# Minibinder variants against a Helicobacter sulfatase-domain protein

The target is a sulfatase N-terminal domain-containing protein from Helicobacter, possibly a single domain of it.

Target sequence: MAPEARTESVFTTLLNFSDYENRQIPWYQQMNLIDTMKMAGYKTLWFSNQEKISVWGNKHSALAARADLAYWTQLKNSTTDMYDGKLLDLFEKHKKNLGKKNLIVFHLEGSHFDYKSRYPLGFKKFYADNIPTQNLHTTKNSDLQKVADYINSITYTDAVLDEIFHLFNDSDSIVFYLSDHAQDIFETDGSIGHRCSNYGVDIPFMIFVSDTFKKLHPQKVQAIQSALNKPFMTDDFIQSLLPLIGITTQDNISSKNIFSPHFDTHRKRIYCKERDYDALKYPNTGHK

Starting binder sequence: MPSKEEKKQALIKEFKEAAEDSIDYFVEYGGEDDVDELLENLDMIIWYLKKKLKAVGIDDLREALDAVTKYMIAELKKEGLYKIAEEVYEKYLG

Modelled complex:
């Protein structure tokens, strides 16, 4: 499986002004979210639970290097498994370095394969014999356990996200959770991986707004609520985030801002570079 | 305290390590569908090297670019990636 290629491509559309329409320009020659937020007076901090490699060794490390401060839970060639909860400890250790306005990136390991390695033992709630199987293209017990391990990893990620939301609930904060890709878990065929299918391109996207944010920005809360169920591509994210927090650039495209009445809900959602996302045949499922 | 030449050699070492990391990851996890991604990462490495050299006041970039590019080619050949090594050579040394 080759998760690096798809993961890195999603990062260049998610945290950058790179999009399908300007894809001929290399991503590293385009403005990125980190530099934009620094120019707007934000302190920028990056916390990663991925293995630290050389700064220029991949796209995540190159983006992290743009932040004012960047920290990793583990060093290159570490043999110790680090669960995403370690990001909370890392944040606590370094939270004294926050400024008045902050961009904070938590780069999770998340639910990347191998799923059983993504969660601590106390989160092993599901097994091959207690998961729903009606939409799966496999009956092998070892495959069903991989599905269970995936569900366990998501359960753990949800717990980590809840802790992150709690950290910021008493400040004027908004938190975005985005997966940089989705996994096709035996739903298209008898395999796991990053595939060009409906399940491989549906990316979880969540917005948490703190109690303080709700009190101070009721119009922004309404815009966020009105954007529920709008079709969304990862290259829409930076175009939606910046206007929401009051940052205007010459690269603004209001038709890509999901919080704008001008958002283009009929844009073709191109996936895996050249395929039309909306032309995919959706399987009939009763659950996720 | 470090001279311009010392800063240049430190950058060469840093970007050689970046190239090695990018190639090692491709060898361990990549396939034919990831060749364009690897090439883009190697292009990124050269582009940032140019920027960092200029930022420390180095005007003659040739030695550093050649050193890192030749290192990329050597690492690619060591891993049996001869077509990719040829593309890097043609783009940066050819």
């Amino acid at each position: 499986m080759a998760p690096e290629a798809r993961t890195e491509s999603v990062f260049t559309t998610l945290l950058n002004f790179s999009d399908y329409e300007n894809r001929q320009i290399p991503w590293y020659q385009q403005m990125n979210l980190i530099d934009t937020m620094k120019m707007a007076g934000y302190k920028t901090l990056w916390f990663s639970n991925q293995e630290k490699i050389s700064v220029w060794g991949n796209k995540h490390s190159a983006l992290a290097a743009r932040a004012d401060l960047a920290y990793w839970t583990q060093l290159k060639n570490s043999t110790t498994d680090m669960y995403d909860g370690k990001l909370l400890d890392l944040f606590e250790k370094h939270k004294k370095n926050l400024g008045k306005k902050n961009l904070i990136v938590f780069h999770l390991e998340g639910s990347h394969f191998d799923y059983k390695s993504r969660y601590p033992l106390g989160f092993k709630k599901f097994y091959a014999d207690n998961i729903p199987t009606q939409n799966l293209h496999t009956t092998k017990n070892s495959d069903l356990q991989k599905v269970a391990d995936y569900i366990n990893s998501i359960t753990y990620t949800d717990a980590v996200l809840d802790e992150i939301f709690h950290l910021f609930n008493d400040s004027d904060s908004i938190v975005f959770y985005l997966s940089d890709h989705a996994q096709d878990i035996f739903e298209t065929d008898g395999s796991i991986g990053h595939r060009c299918s409906n399940y491989g391109v549906d990316i979880p996207f969540m917005i948490f707004v703190s109690d303080t944010f709700k009190k101070l920005h009721p119009q922004k809360v309404q815009a966020i609520q009105s954007a529920l169920n709008k079709p969304f591509m990862t290259d829409d994210f930076i175009q939606s985030l910046l206007p929401l927090i009051g940052i205007t650039t010459q690269d603004n495209i209001s038709s890509k801002n999901i919080f704008s009445p001008h958002f283009d809900t009929h844009r073709k959602r191109i996936y895996c570079k050249e395929r039309d996302y909306d032309a995919l045949k959706y399987p009939n499922t009763g659950h996720k | 305290m470090p001279s311009k030449e010392e800063k240049k050699q430190a950058l060469i070492k840093e970007f050689k390590e970046a190239a090695e990391d990018s190639i090692d990851y491709f060898v361990e996890y990549g396939g034919e569908d990831d060749v364009d991604e690897l090439l883009e990462n190697l292009d990124m490495i050269i582009w940032y090297l140019k920027k960092k050299l200029k930022a420390v006041g180095i005007d003659d970039l040739r030695e550093a670019l050649d050193a890192v590019t030749k290192y990329m080619i050597a690492e690619l050949k060591k891993e049996g990636l001869y077509k990719i090594a040829e593309e890097v050579y043609e783009k940066y040394l050819g």

Every structure here is computed, and every outcome is a prediction drawn from a modelled interface rather than a measurement.

## The binder helices along the target loop

Design 1 makes the edits S22T and E40Y in the starting binder, and predicted binding is weaker. Binder S22, in helix 1, only grazes target G57, while E40, in helix 2, rests against target W27 and forms a salt bridge with target K59. Tyrosine cannot supply that charge, a plausible cost, but the variant has no reliable pose and neither edit is tested alone. The starting binder remains the template, meaning the best design so far, on which the next is built.

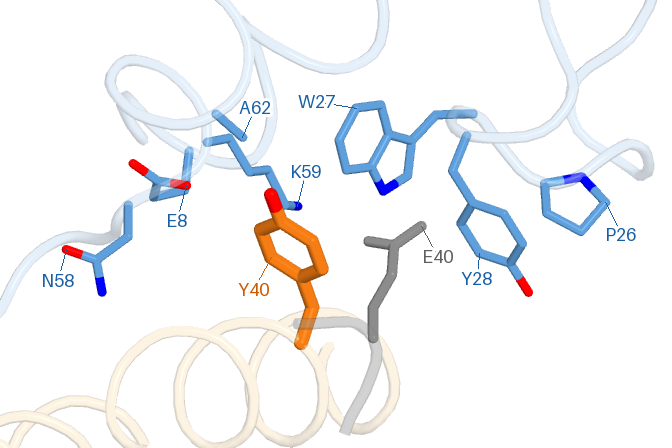
E40Y beside target W27, Y28 and K59, with the old side chain gray, the new one orange and target residues blue. Each close-up shows one of several predicted models, with close polar atoms joined by dashes; the description keeps to bonds found in a majority of the models.

Design 2 carries Y25L in helix 1, and the modelled interaction gets stronger. The tyrosine has no steady partner, whereas leucine lies against target N58. A compact aliphatic side chain may fit this loop better, though the pose also shifts, so the gain need not come from that contact alone. Y25L enters the template.

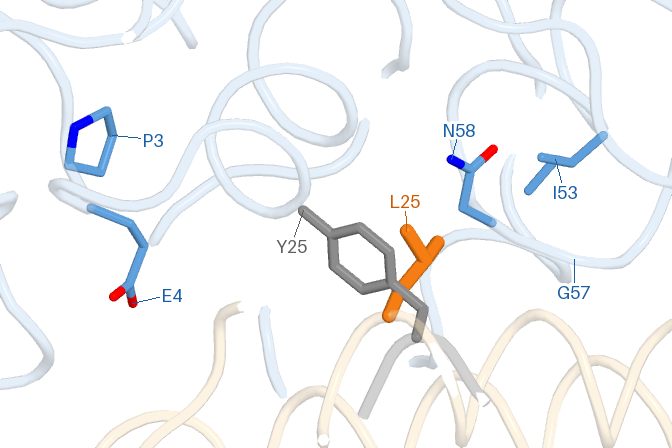
Y25L with target I53, G57 and N58.

Design 3 adds A18G, also in helix 1, and is far more likely to bind, by the model. Alanine presses on target W56, while glycine only brushes target S54, W56 and G57. Glycine usually costs a helix some stability, but removing the methyl group may let this helix settle closer to the target loop. A18G is carried forward.

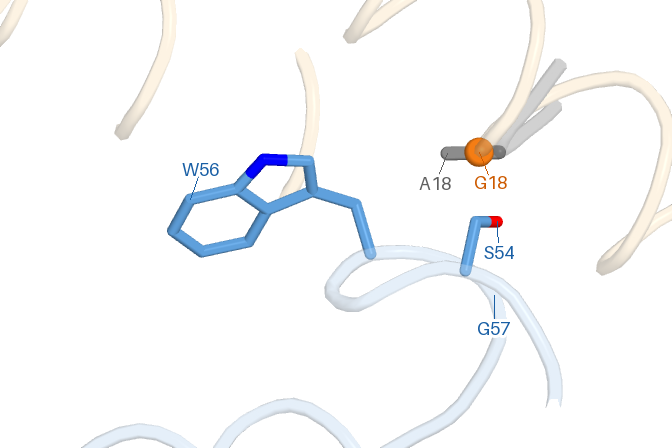
A18G with target S54, W56 and G57.

## The central patch and its surroundings

Design 4 tries M44N in helix 2, and predicted binding is much weaker. Methionine nestles among target W27, Y28, W56 and A62; with asparagine, the binder cannot be placed with confidence. A short polar amide probably fills this largely aromatic pocket poorly and is costly to bury. The template keeps M44.

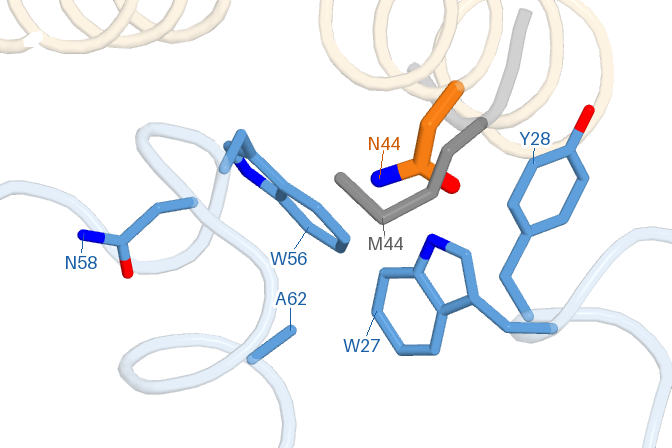
M44N among target W27, Y28, W56 and A62.

Design 5, with F15L in helix 1, is computed to be strongly unfavorable. Leucine still touches target W56, as phenylalanine does, but binder M44 loses its contact with target A62 and binder K52 loses its contact with target W56. The larger, flat ring may therefore support the packing of its neighbors as well as its own. F15 stays.

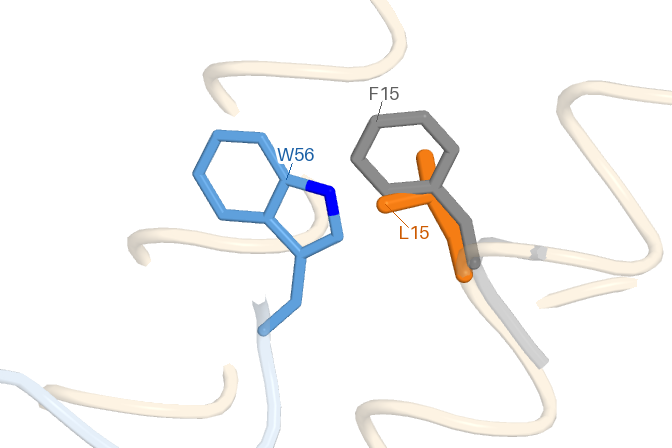
F15L next to target W56.

Design 6 combines D21E in helix 1 with K52R in helix 2, and the modelled interaction gets much weaker. In the template, binder D21 leans on target I53, hydrogen-bonds to the backbone and side chain of target S54, and pairs with target K76, while binder K52 lies against target W56. The variant yields no dependable pose. Both edits preserve charge, which suggests that length or shape matters, though either edit could be responsible. Both are dropped.

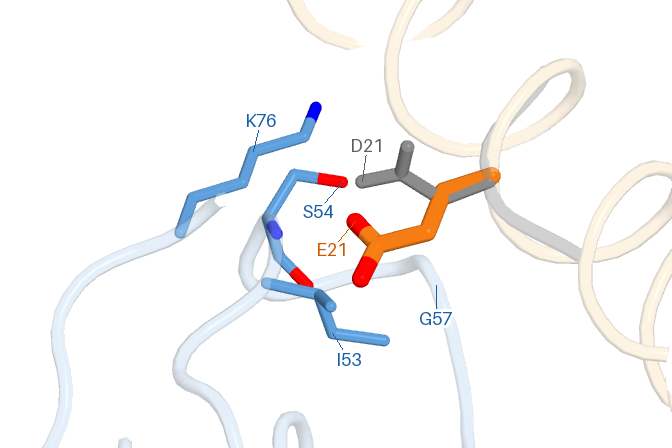
D21E laid onto the template's pose, with target I53, S54, G57 and K76.

With M44F, design 7 is much less likely to bind, by the model. Phenylalanine meets the same target residues as methionine, W27, Y28, W56 and A62, and binder E37 even gains a hydrogen bond to the backbone of target E8. These contacts do not explain the loss. Perhaps a rigid ring adapts to the pocket less well than a flexible chain. M44 is retained.

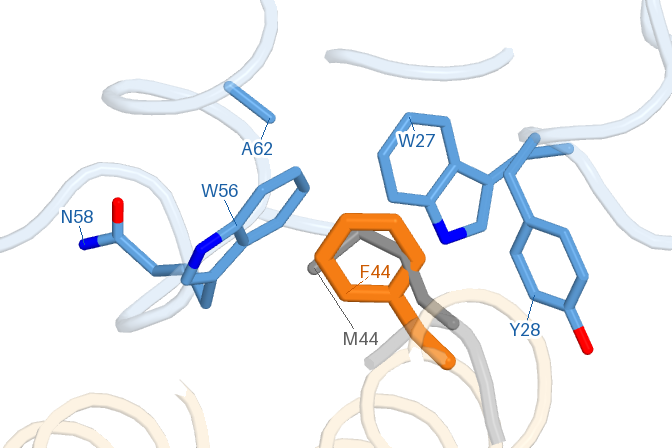
M44F among target W27, Y28, W56 and A62.

Design 8 makes V56L in binder helix 2, and predicted binding is essentially unchanged. Neither valine nor leucine holds a lasting contact with the target, so the extra carbon seems to have nothing to engage. The template keeps its valine.

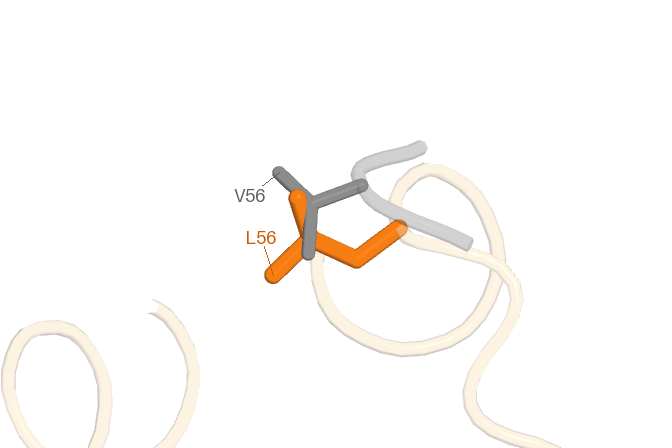
Binder edit V56L, with no target residue near enough to draw.

In design 9, F15Y makes the modelled interaction far weaker. Phenylalanine sits against target W56, and the tyrosine variant has no trustworthy pose. The only addition is a hydroxyl, which may lack room or a hydrogen-bond partner. Taken with F15L, this suggests a site sensitive to both shape and polarity, and F15 remains.

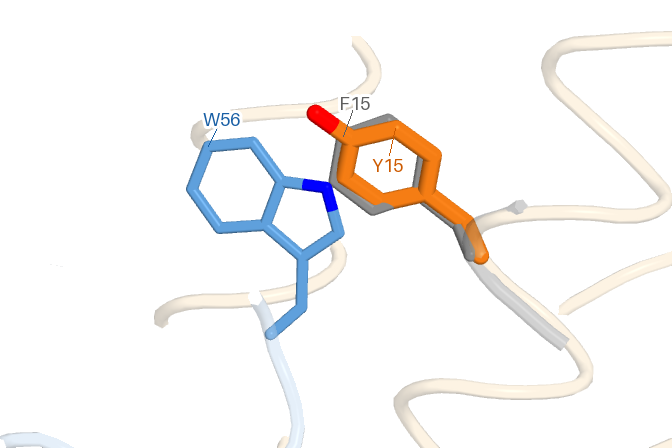
F15Y laid onto the template's pose, beside target W56.

Design 10 carries D21N alone and is computed to be highly unfavorable. Aspartate engages target I53, S54 and K76, whereas the asparagine variant cannot be positioned reliably. Asparagine is nearly the same size but neutral, so the likely cost is the salt bridge to target K76, perhaps along with weaker hydrogen bonds to target S54. D21 stays.

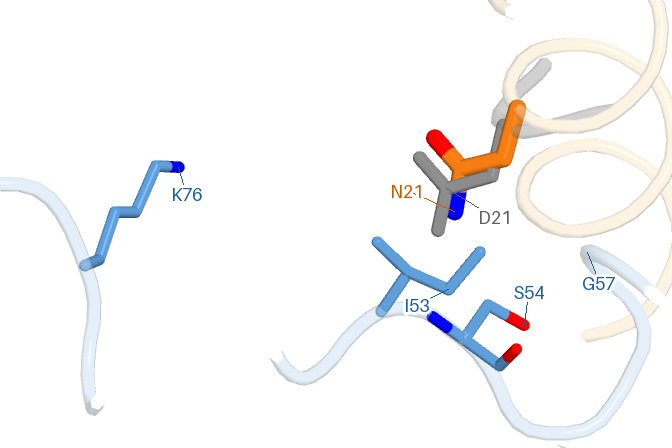
D21N with target I53, S54, G57 and K76.

## Charged positions and their neighbors

Design 11 pairs E28R in helix 1 with Y82D in helix 4, and predicted binding is stronger. Binder E28 has no steady contact, while arginine forms a salt bridge with target E51. Binder position 82 has no regular target partner before or after. The new charge pair is the more visible explanation, but no design separates the two edits. Both join the template.

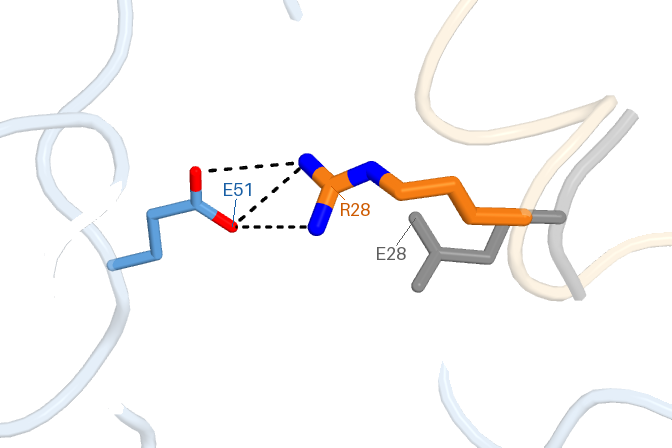
E28R with target E51.

Design 12 introduces E17D in helix 1, and the modelled interaction stays about level. The hydrogen bond to target S54 comes from this residue's backbone, so it survives the shorter side chain. Binder E37 loses a hydrogen bond to target S9, at no evident cost. The edit is not kept.

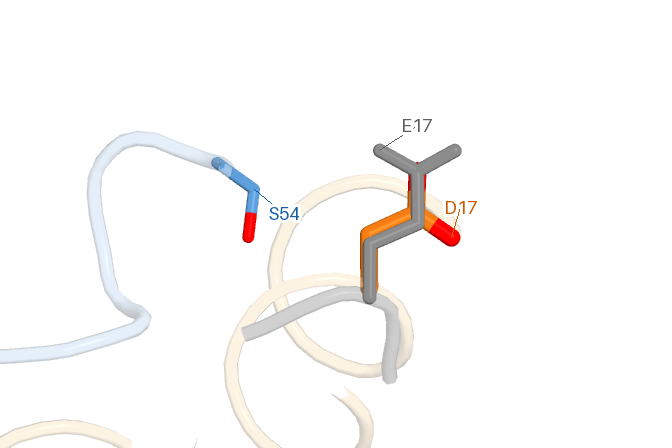
E17D with target S54.

Design 13, carrying D34I in helix 2, is computed to be neutral. Aspartate has no consistent contact, and isoleucine just skims target R6. Nearby, the backbone of binder D33 gains a hydrogen bond to target R6, and binder N41 trades its bond to target E8 for bonds to the backbones of target W56 and G57. These changes may offset one another. The template is unchanged.

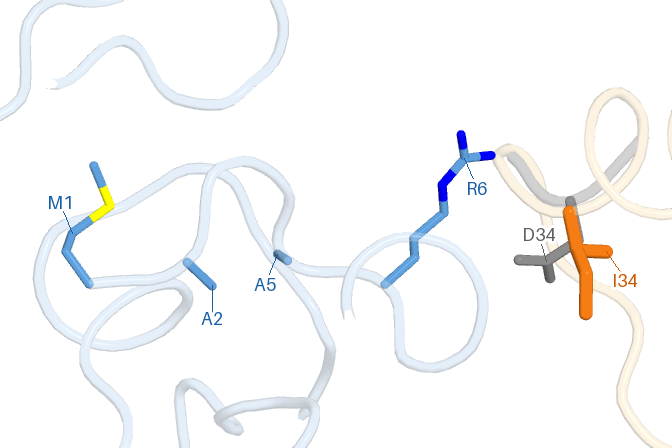
D34I with target M1, A2, A5 and R6.

Design 14 makes E37L and M44Q in helix 2, and predicted binding is far weaker. Binder E37 sits near the like charge of target E8, but also hydrogen-bonds to target S9 and pairs with target K59; leucine merely grazes the latter two. Glutamine at binder position 44 still rests on target W27 and Y28 and bonds to the backbone of target W56, yet gives up methionine's packing against W56 and A62. Binder E17 also loses its backbone bond to target S54. A polar residue in the pocket echoes M44N, although either edit may contribute. Neither is kept.

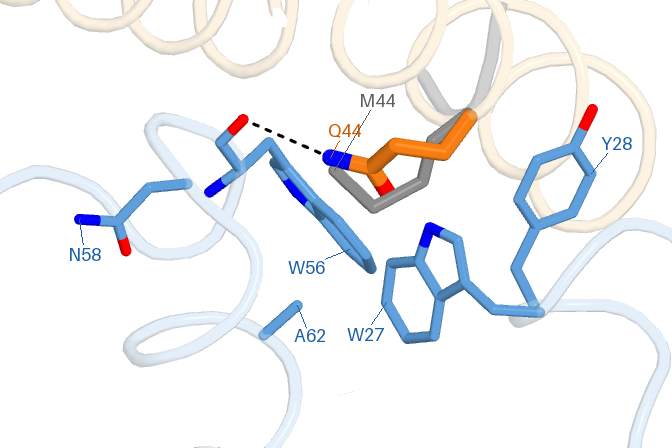
M44Q among target W27, Y28, W56 and A62.

Design 15 combines G18A with E37D and is less likely to bind, by the model. Alanine again presses on target W56, and binder E17 loses its backbone bond to target S54. Aspartate at binder position 37 keeps the salt bridge to target K59, exchanges the bond to target S9 for packing and a salt bridge with target R6, and no longer crowds target E8. Design 3 makes the restored methyl group the likelier cause, while the effect of E37D alone is unknown. Both edits are set aside.

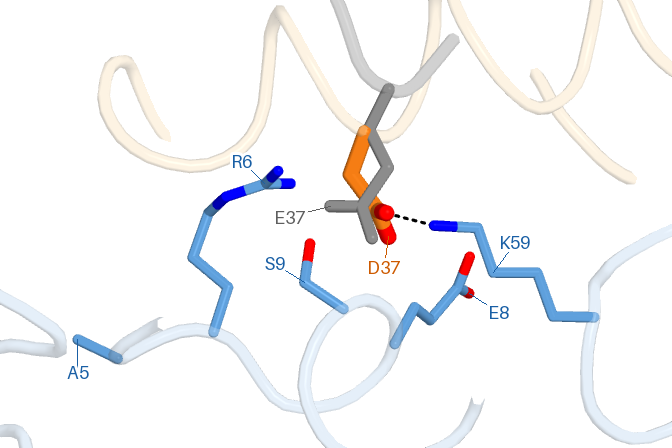
E37D with target R6, E8, S9 and K59.

## The whole interface

Design 11 ranks highest in the series, carrying A18G, Y25L, E28R and Y82D. Its interface is modelled with confidence, and its predicted binding is far stronger than that of the starting binder.

Final binder sequence: MPSKEEKKQALIKEFKEGAEDSIDLFVRYGGEDDVDELLENLDMIIWYLKKKLKAVGIDDLREALDAVTKYMIAELKKEGLDKIAEEVYEKYLG

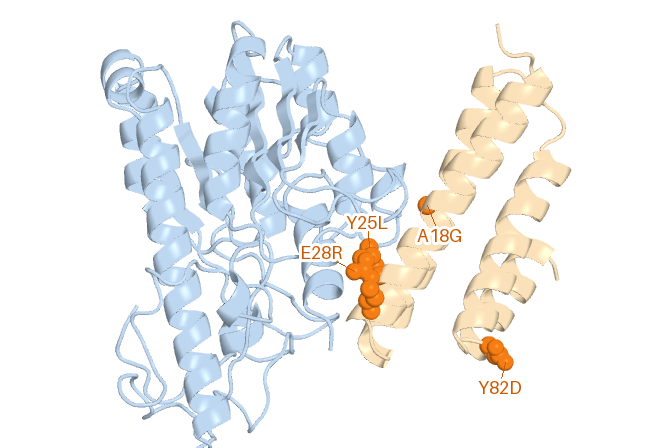
The final complex, with the target pale blue, the binder pale orange and side chains that differ from the start as orange spheres.

The predictions favor two helices that surround target W56, using binder E14, F15, M44, Y48 and K52, while binder W47 covers target Y28 and Q29. Among the residues tried, binder position 15 does best with phenylalanine, position 44 with flexible, nonpolar methionine, and position 18 with glycine. Along the target loop, they favor aspartate at binder position 21, facing target S54 and K76, and leucine at 25, against target I53 and N58. Complementary charges complete the preferred interface: binder E37 and E40 toward target K59, and binder R28 toward target E51, though these positions are tested only in paired edits.

The predictions argue against even a methyl group at binder position 18, leucine or tyrosine at 15, an amide or a phenyl ring at 44, and loss of the charge at 21. The edits tried at binder positions 17, 34 and 56 make little computed difference.